# An antibody Fv against a phage tail assembly protein

Target, a phage tail assembly protein: MKYILTKEYEFEGTKYTEVELNIDELTGKDVSAAKRVWAKSGNYSPLMASDSDFCIYLAAKSAKLPVEFMENLPAKDYCAIAQEVSNFLMG

Starting Fv, each chain numbered sequentially: VH: DVQLVESGGGLVQPGGSRKLSCAASGFSSPLKFMHWVRQAPEMGLEWVAYIIVKLDEIYYGDTVKGRFTISRDNPKNTLFLQMTSLRSEDTAMYYCARYGRVGGETIMAMYYWGQGTSVTVSS VL: NIMLTQSPSSLAVSAGERVTMSCKSTQSLLNLLYNKNTLAWYQQKPGQSPKLLIYWASNRASGVPDRFTGSGSGTDFTLTINSVQPEDLAVYYCHQSLLLPTFGGGTKLEIK

None of these antibodies has been made or assayed, and all structures and binding effects are predictions.

## The heavy-chain loops and the target's last helix

The first candidate, H:Lys54Pro, is expected to be a much weaker binder than the starting design. (H: and L: mark the antibody's heavy and light chains; target residues have no prefix.) The CDR-H2 lysine forms a salt bridge with Asp24 and rests against Phe88 and Leu89. The mutant cannot be placed reliably on the target, perhaps because proline restricts the loop's backbone.

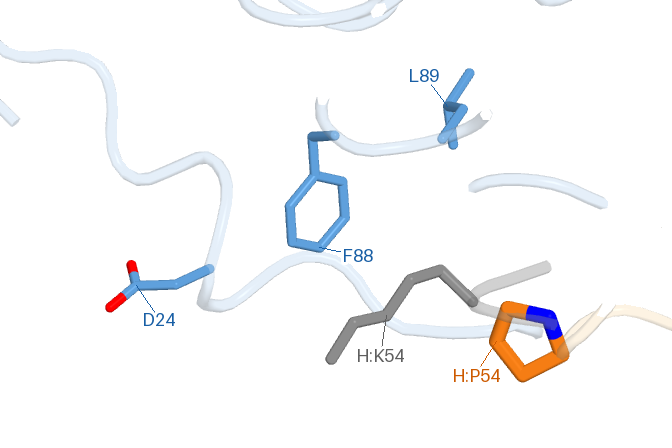
H:Lys54Pro near Asp24, Phe88 and Leu89, with the old side chain gray, the new one orange and target residues blue. The close-ups each come from a single predicted structure, whose polar contacts are dashed; the description keeps to bonds found in a majority of the models.

Pairing H:Tyr50Ile with H:Met108Val is predicted to weaken binding sharply. H:Tyr50 in CDR-H2 hydrogen-bonds to the Pro46 backbone and touches Leu47, while H:Met108 in CDR-H3 meets Ser50 and Met90. No dependable complex emerges. The shorter, β-branched replacements may leave gaps, though either could be responsible.

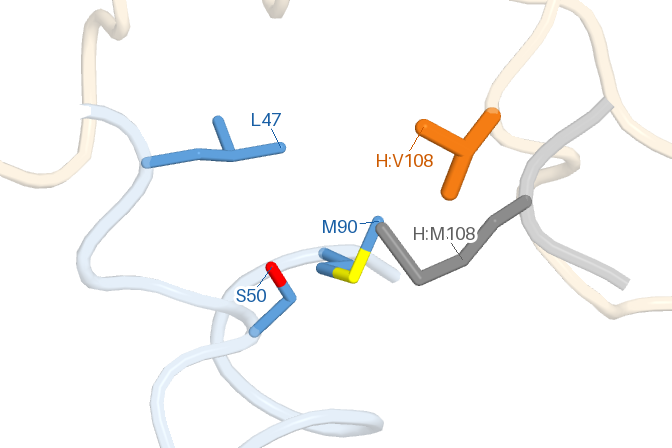
H:Met108Val with Leu47, Ser50 and Met90.

H:Arg101Lys leaves predicted binding about the same. Lysine keeps the positive charge and the contact with Gly91, and also reaches Asn87. The starting design remains the running best.

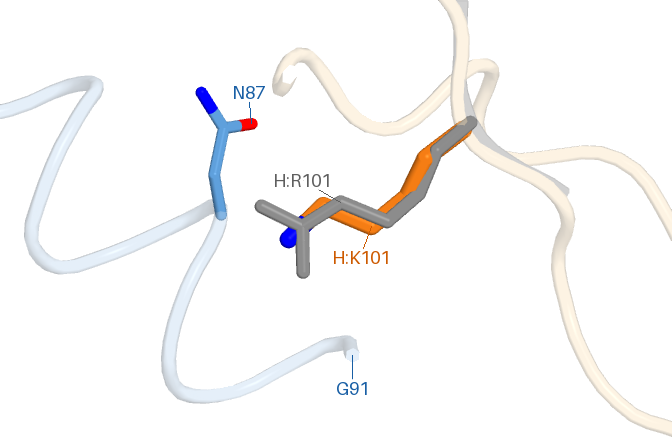
H:Arg101Lys beside Asn87 and Gly91.

With L:Tyr34Phe and L:Ser97Tyr, the Fv is predicted to bind far more weakly. L:Tyr34 in CDR-L1 lies against Gln83 and Ser86 and hydrogen-bonds to Ser86 and Asn87; L:Ser97 in CDR-L3 only grazes Leu47. The mutant's position is uncertain, which could reflect the missing hydroxyl at L:34, crowding at L:97, or both.

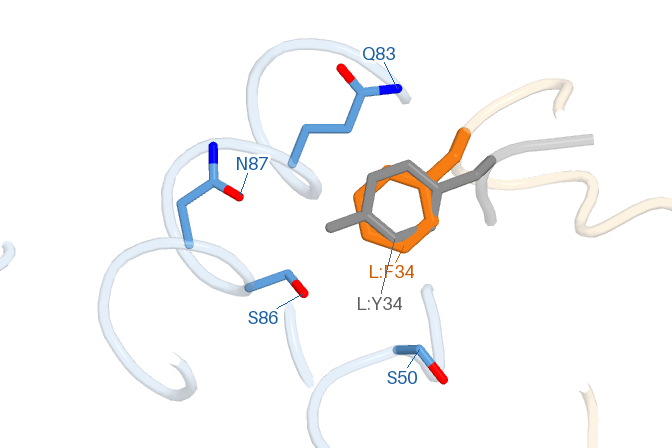
L:Tyr34Phe with Ser50, Gln83, Ser86 and Asn87.

Combining H:Tyr50Met, H:Arg101Tyr and H:Gly104Asn makes little difference to predicted binding, and the candidate is set aside. H:Met50 keeps Leu47 but loses the hydrogen bond to Pro46, and H:Asn104 gives up glycine's backbone bond to Asn87. In possible compensation, H:Tyr101 bonds to the Met90 backbone and H:Tyr59 to that of Pro46.

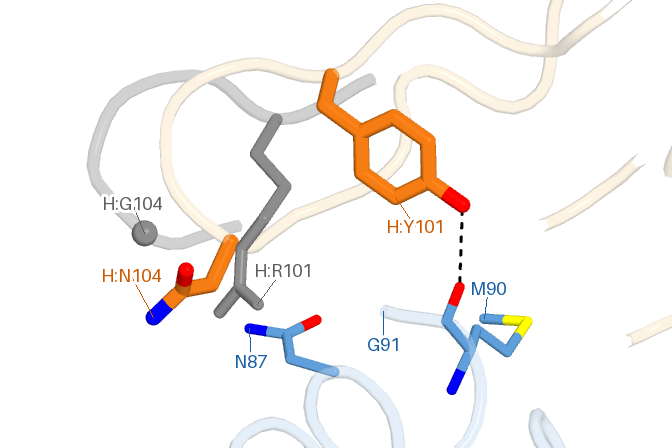
H:Arg101Tyr and H:Gly104Asn near Asn87, Met90 and Gly91.

## The Pro46 loop and the surface around Gln83

H:Tyr99Val together with L:Leu99Thr is predicted to strengthen binding, giving a new running best. In CDR-H3, valine gives up tyrosine's contact with Met90. In CDR-L3, a leucine that merely brushes Ser45, Pro46 and Leu47 becomes a threonine hydrogen-bonded to the Pro46 backbone. A small polar side chain plausibly suits this exposed loop, but CDR-H2 also shifts, gaining bonds to Lys35 and Met48 and losing the Asp24 salt bridge, so the cause is not isolated.

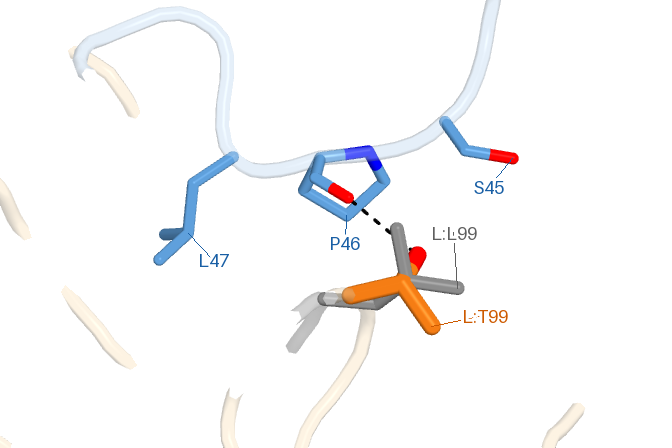
L:Leu99Thr beside Ser45, Pro46 and Leu47.

Adding H:Arg101Lys and H:Glu105Gln is expected to give a stronger binder, and both mutations carry forward. Lysine still touches Gly91 but lacks the backbone hydrogen bonds that arginine now makes to Asn87 and Gly91. Glutamine rests on Asn87 just as glutamate does. Removing a negative charge may help, but the contacts do not explain the gain.

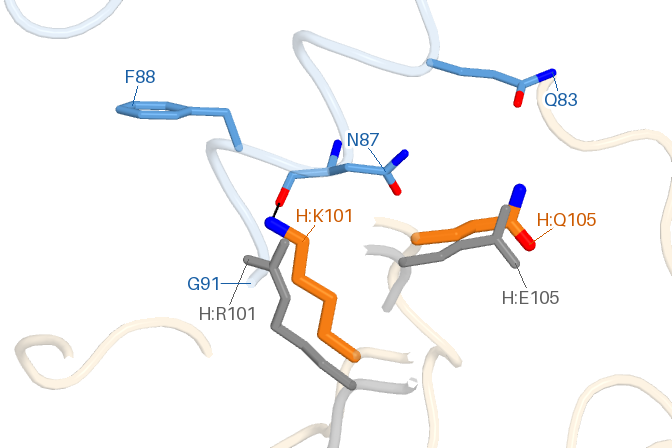
H:Arg101Lys and H:Glu105Gln with Gln83, Asn87, Phe88 and Gly91.

The candidate with H:Asp56Tyr and L:Leu33Ser is predicted to bind much more weakly than the running best. H:Asp56 hardly reaches Lys35, whereas L:Leu33 nestles among Ser50, Ala82 and Gln83, with a backbone hydrogen bond to Gln83. No reliable binding mode remains. Serine may be too small and polar for that space, though the added tyrosine could also interfere.

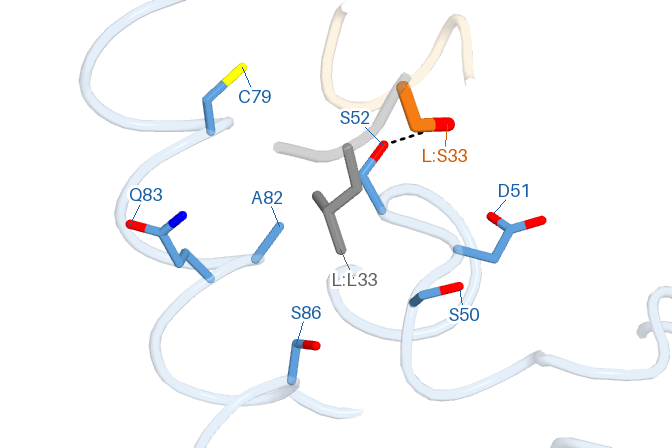
L:Leu33Ser among Ser50, Ser52, Ala82 and Gln83.

L:Tyr34Phe with L:Thr99His is predicted to weaken binding. Phenylalanine keeps the ring against Gln83, Ser86 and Asn87 but loses the hydrogen bonds to the latter two. Histidine touches Pro46 without bonding to its backbone. Contact survives at both sites, which suggests that the polar interactions matter.

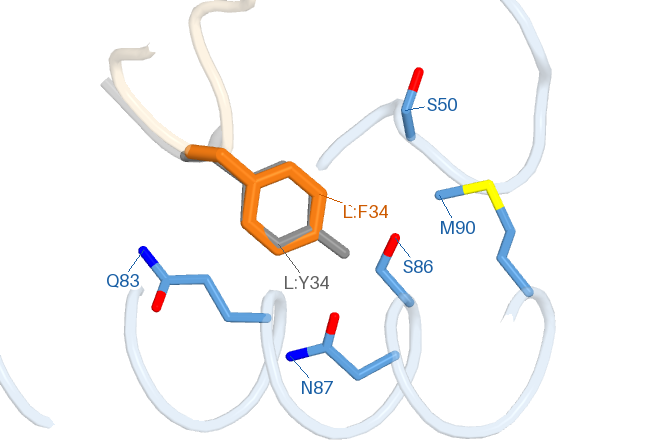
L:Tyr34Phe facing Gln83, Ser86 and Asn87.

A much weaker binder is expected from H:Lys54Asp, L:Leu33Glu and L:Thr99Met, and its placement on the target is unresolved. The original residues touch Phe88 and Leu89, fill the space by Ala82, and hydrogen-bond to Pro46, respectively. The new carboxylates would face partly nonpolar surfaces, with H:Asp54 also near Asp24, and methionine lacks threonine's hydroxyl. Any of these could contribute.

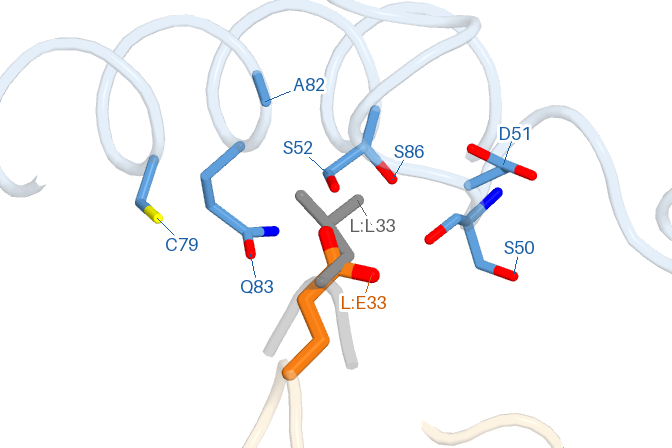
L:Leu33Glu near Ser50, Asp51, Ala82 and Gln83.

With H:Lys101Ile and H:Gln105Tyr, the Fv is predicted to bind more weakly. Isoleucine retains the Gly91 contact, and tyrosine extends from Asn87 to Gln83. The contacts offer no clear reason for the decline, although both replacements are more hydrophobic and this edge may prefer polar groups.

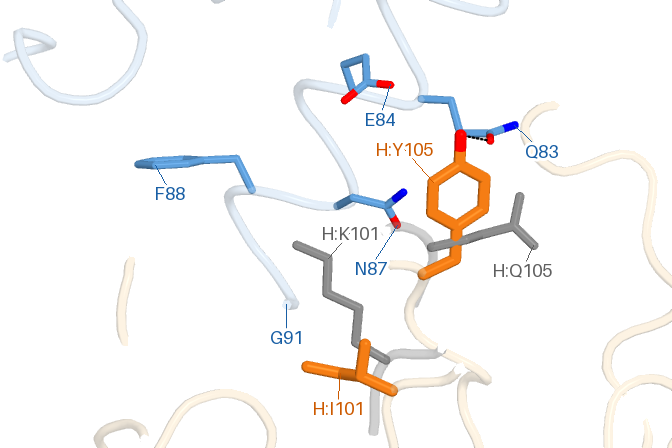
H:Gln105Tyr and H:Lys101Ile with Gln83, Glu84, Asn87 and Gly91.

## The surfaces around Leu89 and Met90

H:Leu55Ile alone is predicted to strengthen binding and joins the running best. Both isomers sit against Val31, Ala49, Phe54 and Leu89 and make a backbone hydrogen bond to Lys35. The gains appear elsewhere: H:Ile52 reaches Leu89, and H:Lys32 and H:Glu57 bond to the backbones of Phe88 and Ala49. Branching nearer the backbone may seat CDR-H2 better in this hydrophobic pocket.

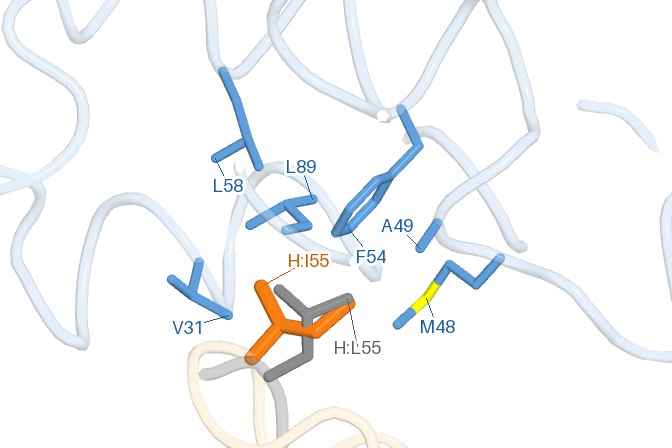
H:Leu55Ile among Val31, Ala49, Phe54 and Leu89.

Together, H:Lys101Tyr, H:Gln105Ser and L:Thr99Met are expected to make a far weaker binder. Tyrosine adds a hydrogen bond to the Met90 backbone, and serine bonds to Asn87 in place of glutamine's current partner, Gln83. Methionine touches Pro46 but forfeits threonine's bonds to Ser45 and Pro46, while H:Lys32 loses its bonds to Phe88 and Gly91. The new interactions apparently fail to repay these losses.

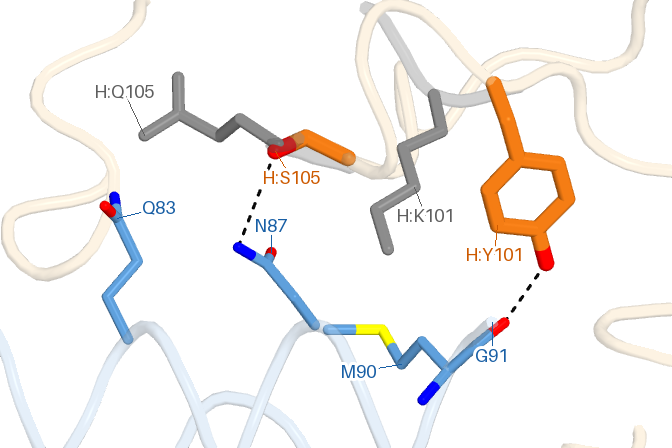
H:Lys101Tyr and H:Gln105Ser near Gln83, Asn87, Met90 and Gly91.

L:Tyr34Met plus L:Leu100Tyr is predicted to weaken binding greatly. L:Tyr100 touches Pro46 as leucine does, but L:Met34 makes no lasting contact. Tyrosine's packing against Gln83, Ser86, Asn87 and Met90 disappears along with its hydrogen bonds, making L:34 the likelier source of the loss.

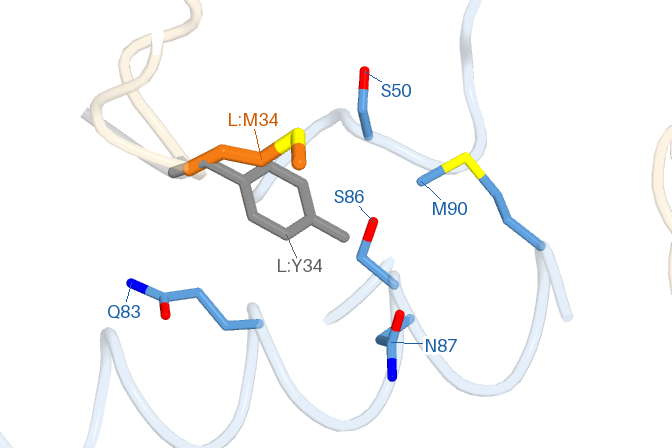
L:Tyr34Met with Gln83, Ser86, Asn87 and Met90.

The triple mutant H:Lys54Ala, H:Thr106Val and H:Met108Leu is predicted to bind more tightly and becomes the running best. Alanine scarcely meets Leu89, suggesting that lysine's contact there is dispensable. Valine keeps threonine's backbone bond to Asn87 and spreads from Met90 onto Asn87 and Gly91, while leucine adds Leu47 to its Met90 contact. Fuller nonpolar packing around Met90 is a reasonable explanation, though no mutation can be credited alone.

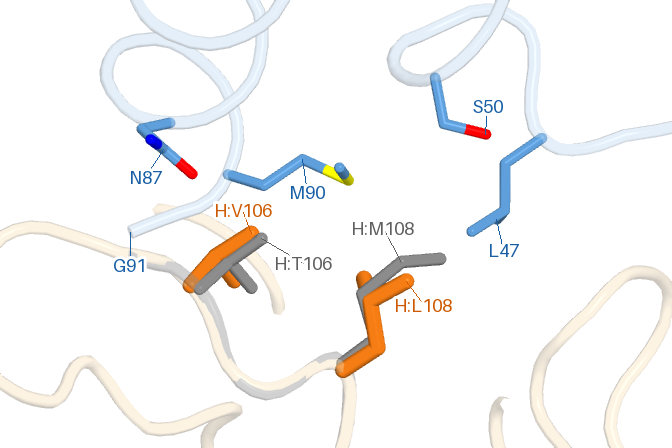
H:Thr106Val and H:Met108Leu around Leu47, Asn87, Met90 and Gly91.

## CDR-H3 and the other contact loops

H:Gly103Tyr has no appreciable effect on predicted binding and is not retained. Neither residue makes steady contact with the target, so the added ring seems to find no partner.

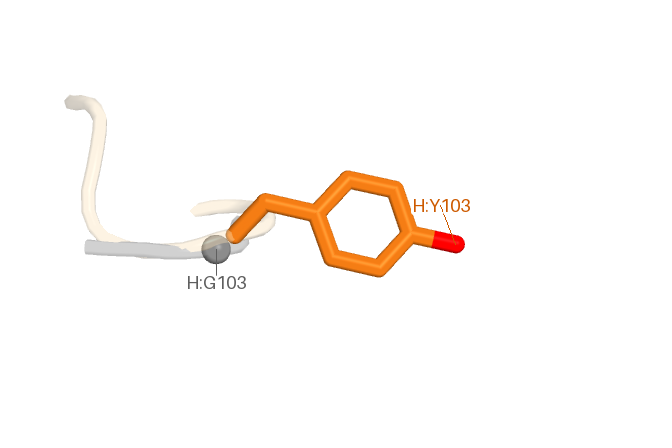
H:Gly103Tyr, with no target residue close enough to draw.

The combination of H:Phe33Met, H:Ile55Leu and L:Tyr34Phe is predicted to bind far more weakly. In CDR-H1, methionine retains Leu47 and Met90 and adds a backbone hydrogen bond to Met90. However, H:Leu55 loses Ala49 and the bond to Lys35, and L:Phe34 loses the bonds to Ser86 and Asn87. The decline fits earlier results at H:55 and L:34, leaving methionine's own effect unknown.

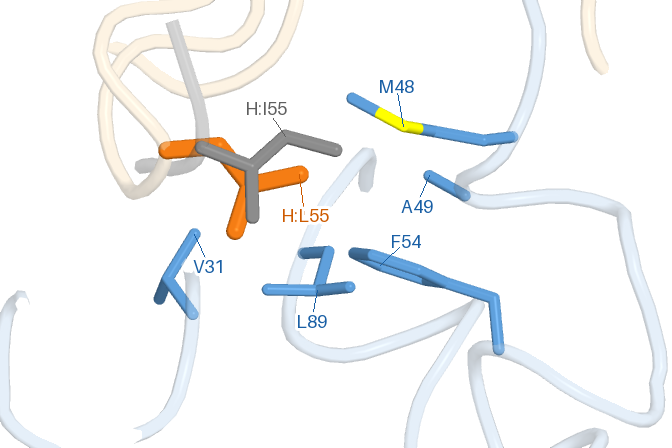
H:Ile55Leu near Val31, Met48, Ala49, Phe54 and Leu89.

Predicted binding is essentially unchanged by H:Val102Glu, so the running best stands. Neither side chain engages the target steadily, which probably explains why a charge is tolerated here.

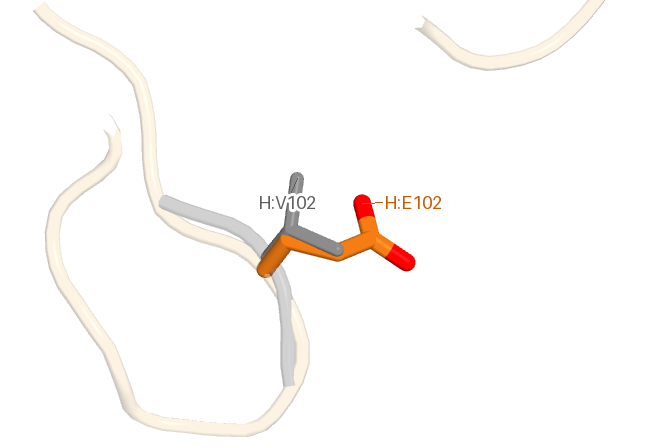
H:Val102Glu, with no target residue near enough to show.

## What the target wants from a binder

The best design overall carries H:Lys54Ala, H:Leu55Ile, H:Tyr99Val, H:Arg101Lys, H:Glu105Gln, H:Thr106Val, H:Met108Leu and L:Leu99Thr. It is expected to be a much stronger binder than the starting Fv, and its interface is modelled with confidence.

Final sequence: VH: DVQLVESGGGLVQPGGSRKLSCAASGFSSPLKFMHWVRQAPEMGLEWVAYIIVAIDEIYYGDTVKGRFTISRDNPKNTLFLQMTSLRSEDTAMYYCARVGKVGGQVILAMYYWGQGTSVTVSS VL: NIMLTQSPSSLAVSAGERVTMSCKSTQSLLNLLYNKNTLAWYQQKPGQSPKLLIYWASNRASGVPDRFTGSGSGTDFTLTINSVQPEDLAVYYCHQSLTLPTFGGGTKLEIK

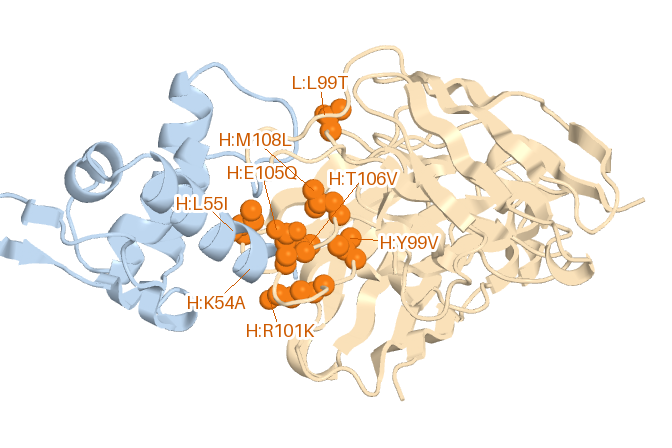
The final complex, with the target pale blue, the binder pale orange and side chains that differ from the start as orange spheres.

The predictions favor closely fitting nonpolar side chains at the core. Isoleucine at H:55 occupies the pocket of Val31, Ala49, Phe54 and Leu89, and it is the only improvement traced to a single mutation. H:Phe33, H:Val106 and H:Leu108 surround Met90, while L:Leu33 covers Ala82.

Around that core, they favor well-placed hydrogen bonds: tyrosine at L:34 for Ser86 and Asn87, threonine at L:99 for the Pro46 backbone, and lysine at H:32 for the Phe88 and Gly91 backbones. The main chain of H:104 and H:106 holds Asn87, with polar lysine and glutamine favored nearby at H:101 and H:105. The Asp24 salt bridge appears unnecessary, and H:102 and H:103 tolerate the changes tried without gain.

The predictions argue against proline at H:54. On the less direct evidence of combined mutations, they also disfavor aspartate there, serine or glutamate at L:33, and replacing the hydroxyl-bearing residues at L:34 and L:99.